The target is a bacterial reactive intermediate/imine deaminase.

Target sequence: MVAGELVFTSGQIGIDPKTSEMVEGGFEAQAEQVLRNLAAVLEAAGSDMSQVLKTTVFLADMDDFNKMNEIYRRHFKEDPPARSTVQVARLPRNARIEIEAVALVRK

Starting antibody Fv, with heavy (HC) and light (LC) chains each numbered sequentially: VH: QVQLVQSGAEVKKPGASVKVSCKASGYTLDNSYINWVRQAPGQGLEWMGLIDTFFGTTNYAQKLQGRVTMTTDTSTSTAYMELRSLRSDDTAVYYCARRPANSSRYYWGQGTLVTVSS VL: DIQMTQSPSSLSASVGDRVTITCKASQNIDTVLGWYQQKPGKAPKRLIYSNKPTDSGVPSRFSGSGSGTEFTLTISNLQPEDFATYYCQQGYTYPKTFGQGTKLEIK

Computed backbone of the complex, before any changes:
Amino acid sequence: MVAGELVFTSGQIGIDPKTSEMVEGGFEAQAEQVLRNLAAVLEAAGSDMSQVLKTTVFLADMDDFNKMNEIYRRHFKEDPPARSTVQVARLPRNARIEIEAVALVRK
Amino acid sequence: QVQLVQSGAEVKKPGASVKVSCKASGYTLDNSYINWVRQAPGQGLEWMGLIDTFFGTTNYAQKLQGRVTMTTDTSTSTAYMELRSLRSDDTAVYYCARRPANSSRYYWGQGTLVTVSS
Amino acid sequence: DIQMTQSPSSLSASVGDRVTITCKASQNIDTVLGWYQQKPGKAPKRLIYSNKPTDSGVPSRFSGSGSGTEFTLTISNLQPEDFATYYCQQGYTYPKTFGQGTKLEIK
């Protein structure tokens, strides 16, 4: 959704857009795919990962926090957005991770 | 212990239909991808299609489109593959294979021999 | 459809040997390739998913490599139980096509 100069993404889970299947490989594979999906949605809306202001990270298990952090840093290197990370009771399809973002439209 | 138990061997005539069952033991079938794979005698593996048990959506190999239906019954934890208008080249061992959507595990049934002969 | 071509079609080797099996895809499948082992009269067993990670309980002597269109399964220090037929399968797009198989026999 684009509202004025802002883009609001839906929550992204680790679905491969080519097959529409959840990726194999557990938390790490899902987190990588989530961040790739987020980047793709932002690009389609006239934004990109460098324009992200805020992320919300939903984890199925907070014990995955360190793994999440390692992968997340590779996708948000300089001037990372504000971030909230919470553990939830359950995610769609029993996913291990879901991320949503608010970003600026470029220019 | 996880098992997928398939229905027994069947002998069919050309033009008939067959419905092979695949029952999960120790697991529910919800939130899984159930693949069906067949193997003609002395031949390699052929992917037939799958059903996504979460959405109920299916994807079939194009050569089988129109002749195959894949379904599930979540109350009995059973998946089904029906192949219609059988031909002699449909003679094969039919396998179900389950991939839970949130796992890297992959479980196979024992196989079901379907023989199509006049 | 993506065609998967394995080489060789058959292979003879001795216990303790190192062997390689190659799988070529007719188009780029990234790393979305699985390797399967099948013994006579038995259902297949997945060894490797997404090119490199091994399934639970698979010995470390099995390894995958490659990307894009060319992939290799390497079996080091062959054991008697490794004599079987091996298949690759792409999971990049539907239909999820298999290679034609490679039969590994004891010399």

All structures and binding effects here are computed, and only experiments could confirm them.

What does HC p.Asn31Tyr + p.Tyr33Gln + p.Leu50Val do? HC Asn31 and Tyr33 hydrogen-bond to target Arg93, Tyr33 also engages target Glu21 and Met22, and HC Leu50 grazes Glu21. The design underperforms the start in silico. It has no reliable pose, possibly because both Arg93 partners change at once.

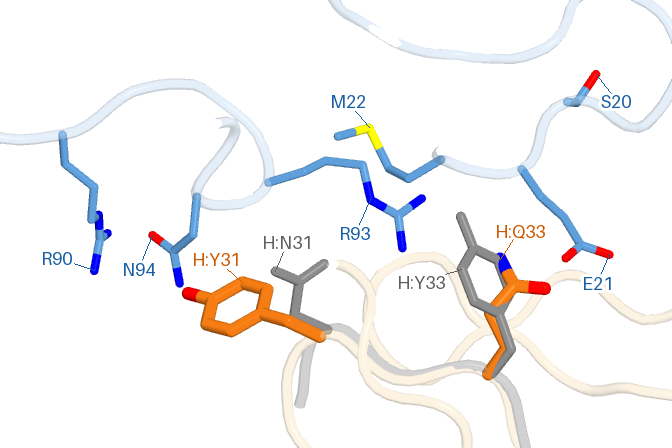
HC p.Asn31Tyr + p.Tyr33Gln overlaid on the earlier pose near target Glu21, Met22 and Arg93, with old side chains gray, new ones orange and target residues blue. Throughout, dashed lines are the polar contacts of just the one model drawn; only those that persist from model to model count as bonds in the text.

How does HC p.Tyr33Ile + p.Arg99Glu fare, given that HC Arg99, in CDR-H3, forms salt bridges with target Glu21 and Glu24? It is predicted to impair binding, and its placement is uncertain. Glutamate would plausibly repel those acids, while isoleucine lacks tyrosine's hydroxyl.

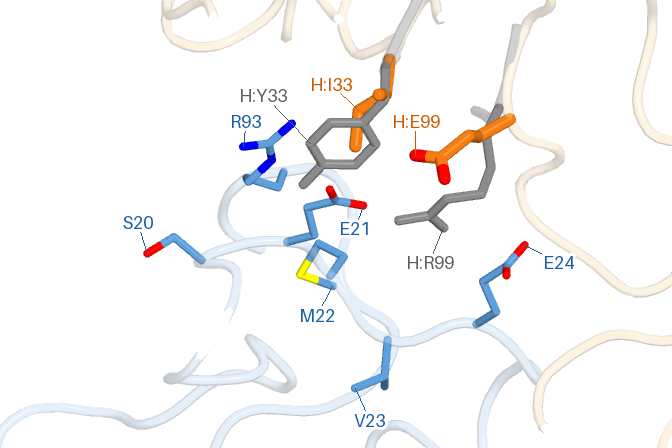
HC p.Tyr33Ile + p.Arg99Glu overlaid on the earlier pose near target Glu21, Glu24 and Arg93.

What about HC p.Ser104Asp + LC p.Pro53Arg? The serine skims target Glu24 and Gly25, and the proline has no lasting contact. The modelled interface improves, making this the best design so far. HC Asp104 hydrogen-bonds to the target Gly25 backbone, and LC Arg53 packs against that glycine. These gains may outweigh placing aspartate beside the like-charged target Glu24.

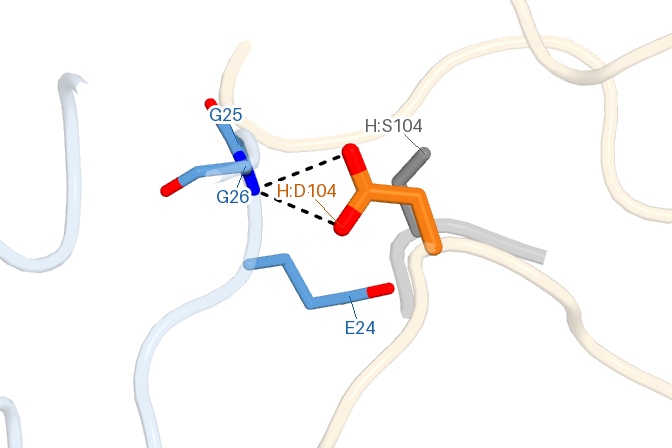
HC p.Ser104Asp beside target Glu24, Gly25 and Gly26.

Does LC p.Asp30Glu + p.Val32Ala matter, when neither CDR-L1 residue steadily touches the target? The pair is expected to enhance affinity and is kept. LC Glu30 only brushes target Lys18 and Arg36, and LC Ala32 makes no stable contact, so contacts explain little.

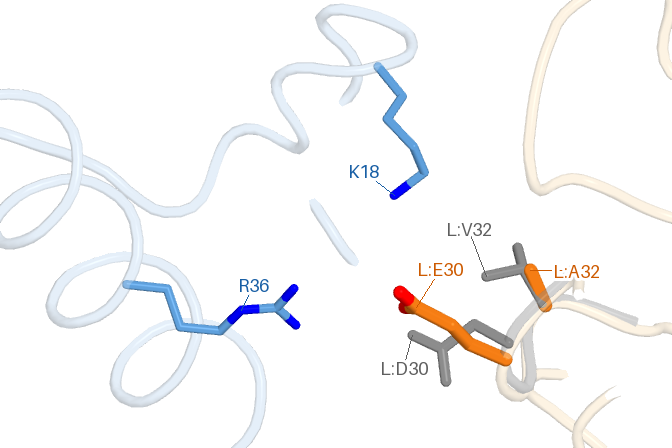
LC p.Asp30Glu + p.Val32Ala with target Lys18 and Arg36.

What follows from HC p.Phe55Glu + p.Ala101Ile, where the phenylalanine now grazes target Arg93 and the alanine rests on target Met22? The design is far inferior by the score. HC Glu55 gains a salt bridge to Arg93 and HC Ile101 still meets Met22, but HC Asn31, Tyr33 and Asn102 each lose a contact. Added bulk or charge may unsettle these neighbors.

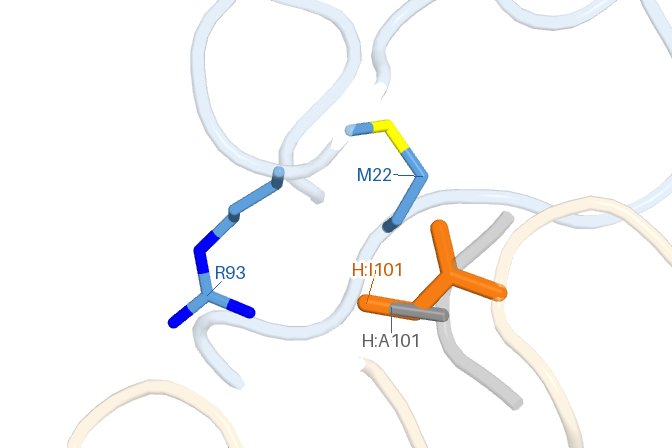
HC p.Ala101Ile with target Met22 and Arg93.

How does HC p.Tyr33Leu + p.Phe55Tyr + LC p.Lys96Asn compare? HC Tyr33 and LC Lys96 both hold target Glu21, the latter through a salt bridge, while HC Phe55 is peripheral. The design is predicted to impair binding severely and finds no dependable pose. Weakening two contacts to Glu21 is a plausible cause.

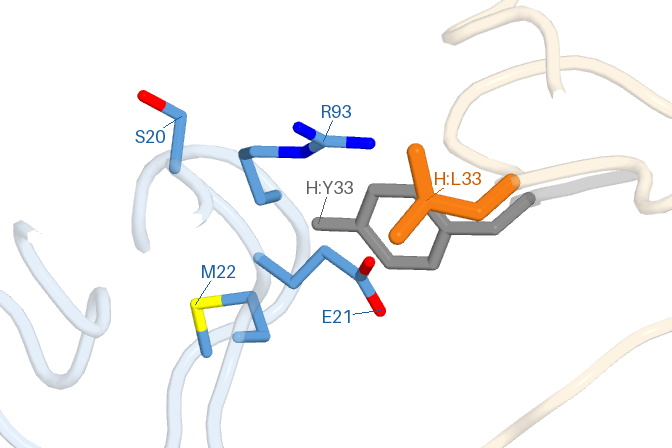
HC p.Tyr33Leu overlaid on the earlier pose near target Glu21, Met22 and Arg93.

What happens with HC p.Asp104Ile + LC p.Tyr94Lys? The aspartate hydrogen-bonds to the target Gly25 backbone, and the tyrosine to target Glu21 and the Thr19 backbone. The modelled interface deteriorates sharply, leaving no trustworthy pose. Isoleucine's side chain cannot hydrogen-bond, and flexible lysine may substitute poorly for a rigid ring.

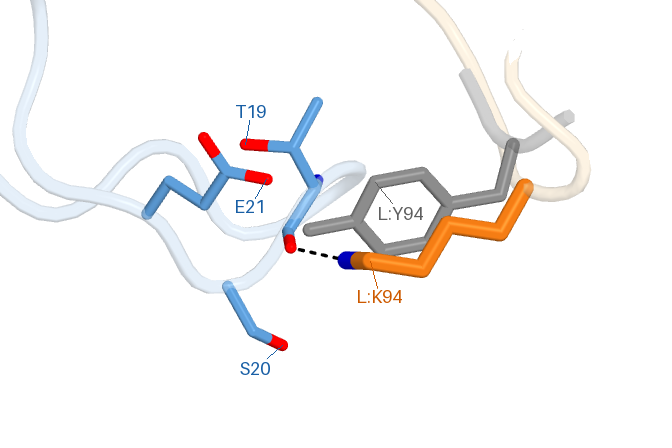
LC p.Tyr94Lys near target Thr19, Ser20 and Glu21.

What is the effect of HC p.Asn31Gly + p.Arg99Tyr? The asparagine grips target Arg93, while the arginine contacts target Glu21, Met22 and Glu24. The pair is expected to reduce affinity greatly. No pose is well defined, perhaps because a hydrogen-bonding amide and a complementary charge disappear together.

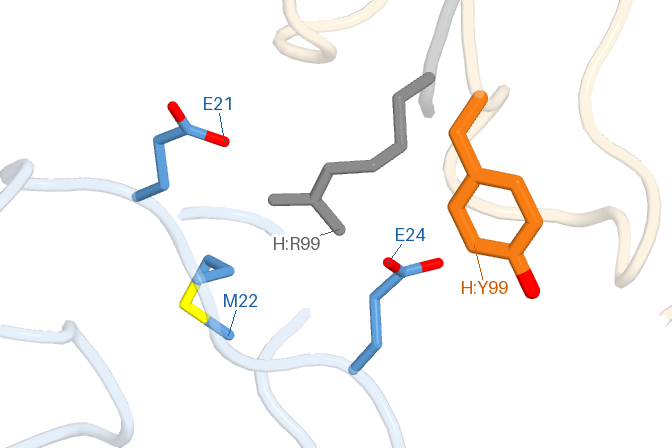
HC p.Arg99Tyr overlaid on the earlier pose near target Glu21, Met22 and Glu24.

How does HC p.Tyr33Trp + LC p.Gly91Thr perform? The tyrosine hydrogen-bonds to target Arg93 and the Met22 backbone, and the glycine skims target Thr19. It underperforms in silico. HC Trp33 packs against target Glu21, Met22 and Arg93 but makes neither hydrogen bond, and HC Ala101 loses Met22. LC Thr91 adds little contact. Packing alone appears insufficient here.

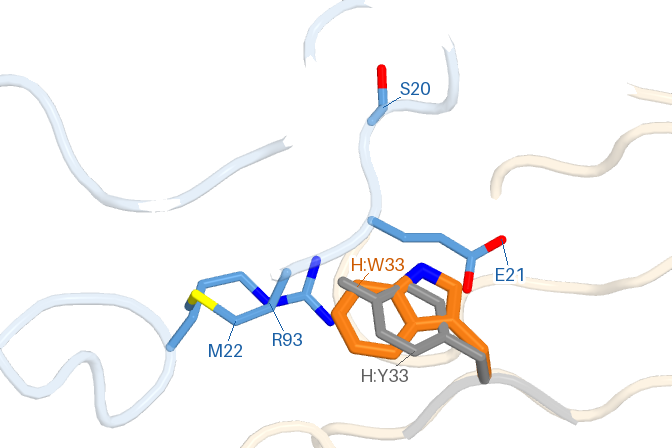
HC p.Tyr33Trp with target Glu21, Met22 and Arg93.

What does HC p.Phe54Trp + p.Arg105Asn change, given that the ring lies against target Arg93 and the arginine scarcely reaches target Glu24? Predicted binding is about the same, and the pair is not kept. HC Trp54 preserves the packing, and HC Asn105 gives up only a marginal contact.

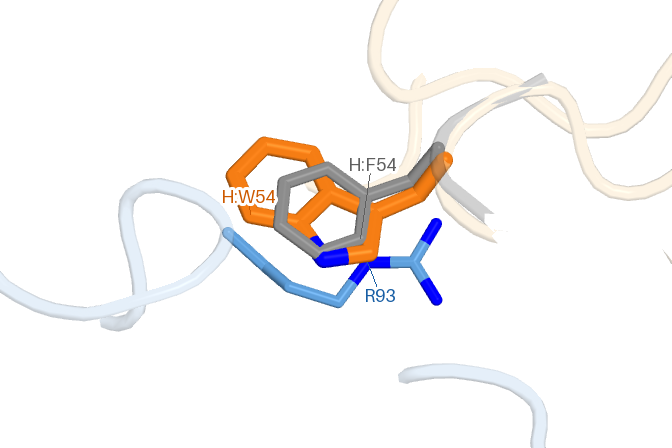
HC p.Phe54Trp beside target Arg93.

And HC p.Phe54Tyr + p.Phe55Leu + LC p.Thr93Ile? The CDR-H2 phenylalanines flank target Arg93, and the threonine grazes target Lys18 and Thr19. This design outperforms the best design so far in silico and replaces it. The HC contacts are similar, while LC Ile93 now packs against target Lys18. Nonpolar contact with lysine's carbon chain may help, although no substitution is tested alone.

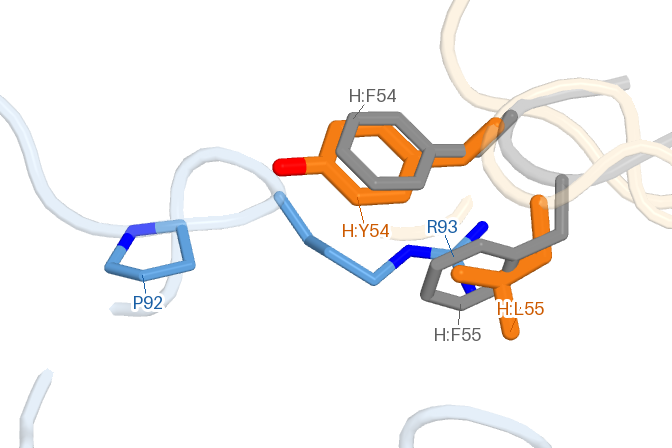
HC p.Phe54Tyr + p.Phe55Leu with target Pro92 and Arg93.

What comes of HC p.Asn31Trp + p.Tyr33Arg, replacing two CDR-H1 hydrogen-bond partners of target Arg93? The design is markedly inferior by the score, with an unresolved pose. Tryptophan may crowd the site, and the new arginine could repel the target's.

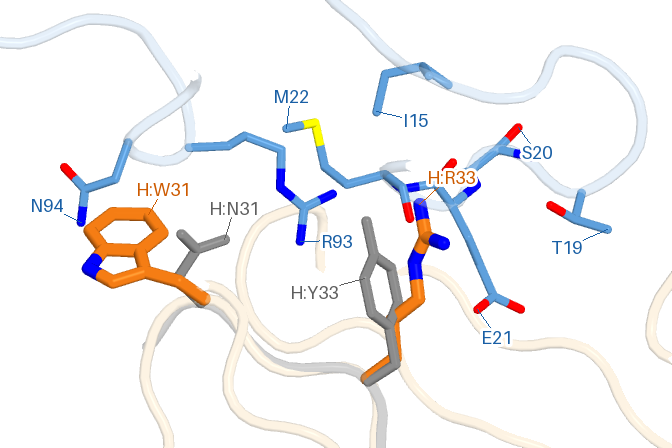
HC p.Asn31Trp + p.Tyr33Arg overlaid on the earlier pose near target Glu21, Met22 and Arg93.

How does HC p.Asp104Glu + LC p.Tyr92Leu fare? The aspartate lies against target Glu24 and Gly25, and the tyrosine against target Lys18. The pair is predicted to impair binding substantially. Yet HC Glu104 hydrogen-bonds to the target Gly25 and Gly26 backbones, LC Leu92 still packs on target Lys18, and polar contacts appear elsewhere. The contacts do not explain the loss.

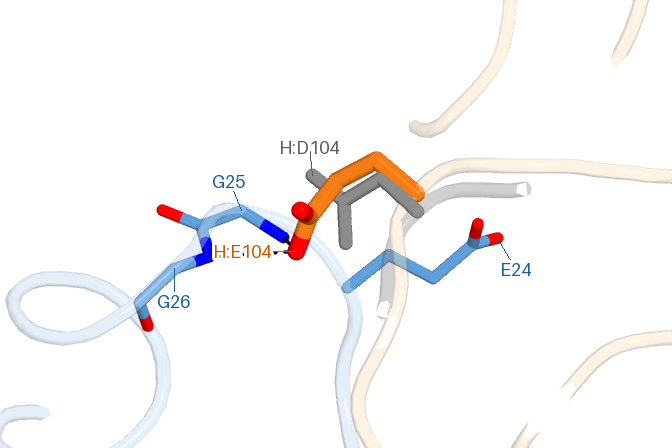
HC p.Asp104Glu with target Glu24, Gly25 and Gly26.

What about HC p.Asn31Tyr + p.Ala101Tyr + p.Asn102Glu, whose original residues touch target Arg93, Met22 and Asn94, respectively? The modelled interface deteriorates greatly. HC Tyr31 hydrogen-bonds to target Arg90 and HC Glu102 pairs with target Arg96, but target Arg93 loses its hydrogen bonds to HC positions 31 and 33 and its salt bridge to HC Asp52. Both new rings press on Arg93 and may displace it.

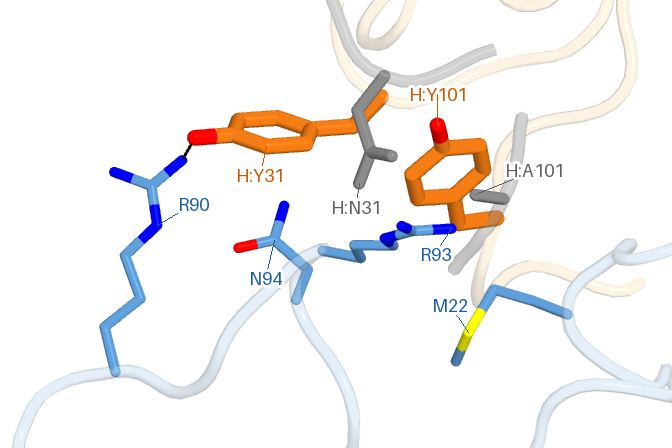
HC p.Asn31Tyr + p.Ala101Tyr with target Met22, Arg90, Arg93 and Asn94.

What does HC p.Arg99Leu + LC p.Tyr94Phe do, when both original residues bond to target Glu21? It is expected to reduce affinity steeply and yields no convincing pose. Neither nonpolar replacement can satisfy a carboxylate, which probably matters.

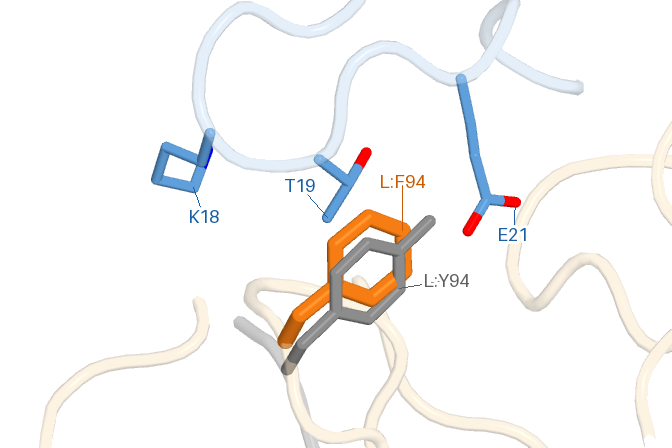
LC p.Tyr94Phe overlaid on the earlier pose near target Lys18, Thr19 and Glu21.

How does HC p.Tyr33Phe + LC p.Tyr94Phe compare? Between them, these tyrosines hydrogen-bond to target Thr19, Glu21, Met22 and Arg93. The design underperforms badly in silico and cannot be placed reliably. Only two hydroxyls are removed, suggesting that at least one is important.

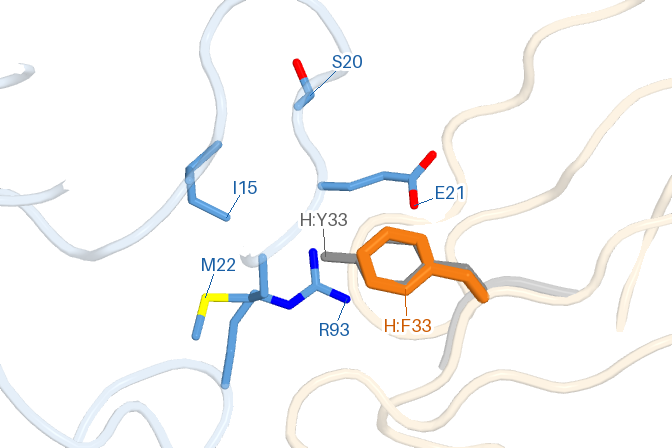
HC p.Tyr33Phe overlaid on the earlier pose near target Glu21, Met22 and Arg93.

What follows from HC p.Tyr54Trp + p.Arg99Trp, where the tyrosine packs against target Arg93 and the arginine pairs with target Glu21? Binding is predicted to be greatly impaired, and the pose is uncertain. Since HC Trp54 was tolerated earlier, losing HC Arg99 is the likelier cause.

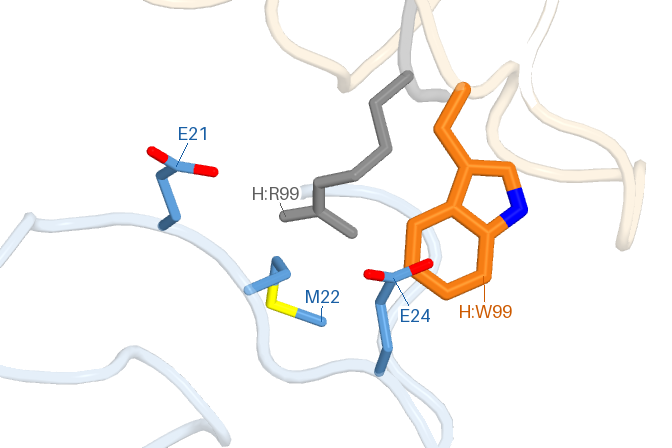
HC p.Arg99Trp overlaid on the earlier pose near target Glu21, Met22 and Glu24.

What happens with HC p.Tyr33Phe + LC p.Pro53Arg's site changed again, by LC p.Arg53Tyr? The HC tyrosine bonds to target Met22 and Arg93, and the LC arginine rests on target Gly25. The design is inferior by the score. HC Phe33 keeps its packing but loses both hydrogen bonds, LC Tyr53 makes no steady contact, and HC Arg99 loses its salt bridge to target Glu21. New hydrogen bonds from HC Asn102 apparently cannot compensate.

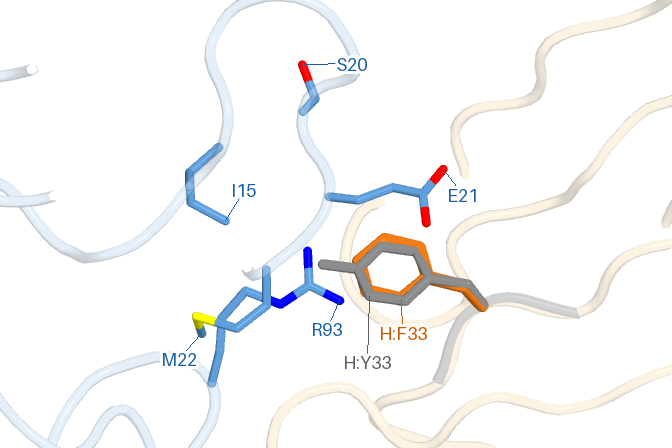
HC p.Tyr33Phe with target Glu21, Met22 and Arg93.

The best design overall carries HC p.Phe54Tyr + p.Phe55Leu + p.Ser104Asp and LC p.Asp30Glu + p.Val32Ala + p.Pro53Arg + p.Thr93Ile. It far outperforms the start in silico, with moderate confidence in its predicted interface.

Final sequence: VH: QVQLVQSGAEVKKPGASVKVSCKASGYTLDNSYINWVRQAPGQGLEWMGLIDTYLGTTNYAQKLQGRVTMTTDTSTSTAYMELRSLRSDDTAVYYCARRPANSDRYYWGQGTLVTVSS VL: DIQMTQSPSSLSASVGDRVTITCKASQNIETALGWYQQKPGKAPKRLIYSNKRTDSGVPSRFSGSGSGTEFTLTISNLQPEDFATYYCQQGYIYPKTFGQGTKLEIK

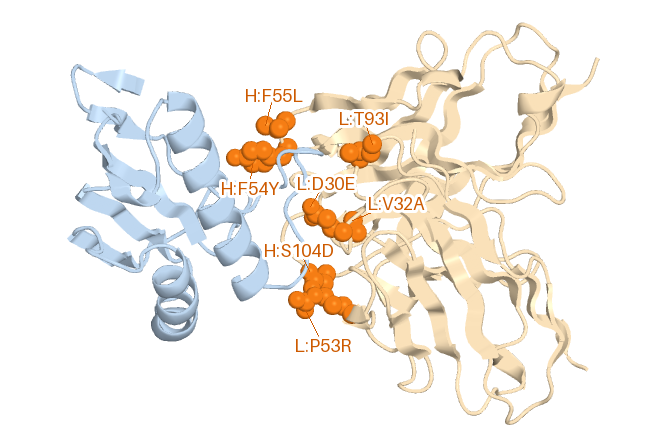
The final complex, with the target pale blue, the binder pale orange and the substituted side chains as orange spheres.

The predictions favor preserving the polar contacts around two target loops. Target Glu21 wants positive charge from HC Arg99 and LC Lys96, plus the hydroxyl of LC Tyr94, while target Glu24 pairs with LC Arg46. Target Arg93 wants hydrogen bonds from HC Asn31 and Tyr33, an acid at HC Asp52 and an aromatic ring at HC position 54. HC Tyr33 also ties this loop to target Met22.

Predicted gains lie at the edges, though always from combined substitutions: HC Asp104 and LC Arg53 near target Gly25, and LC Ile93 beside LC Tyr92 on target Lys18. The models disfavor replacing HC Tyr33, HC Arg99 or LC Tyr94, and designs that enlarge HC position 31 or 101. Extra salt bridges are not enough when the existing network around target Arg93 is disturbed.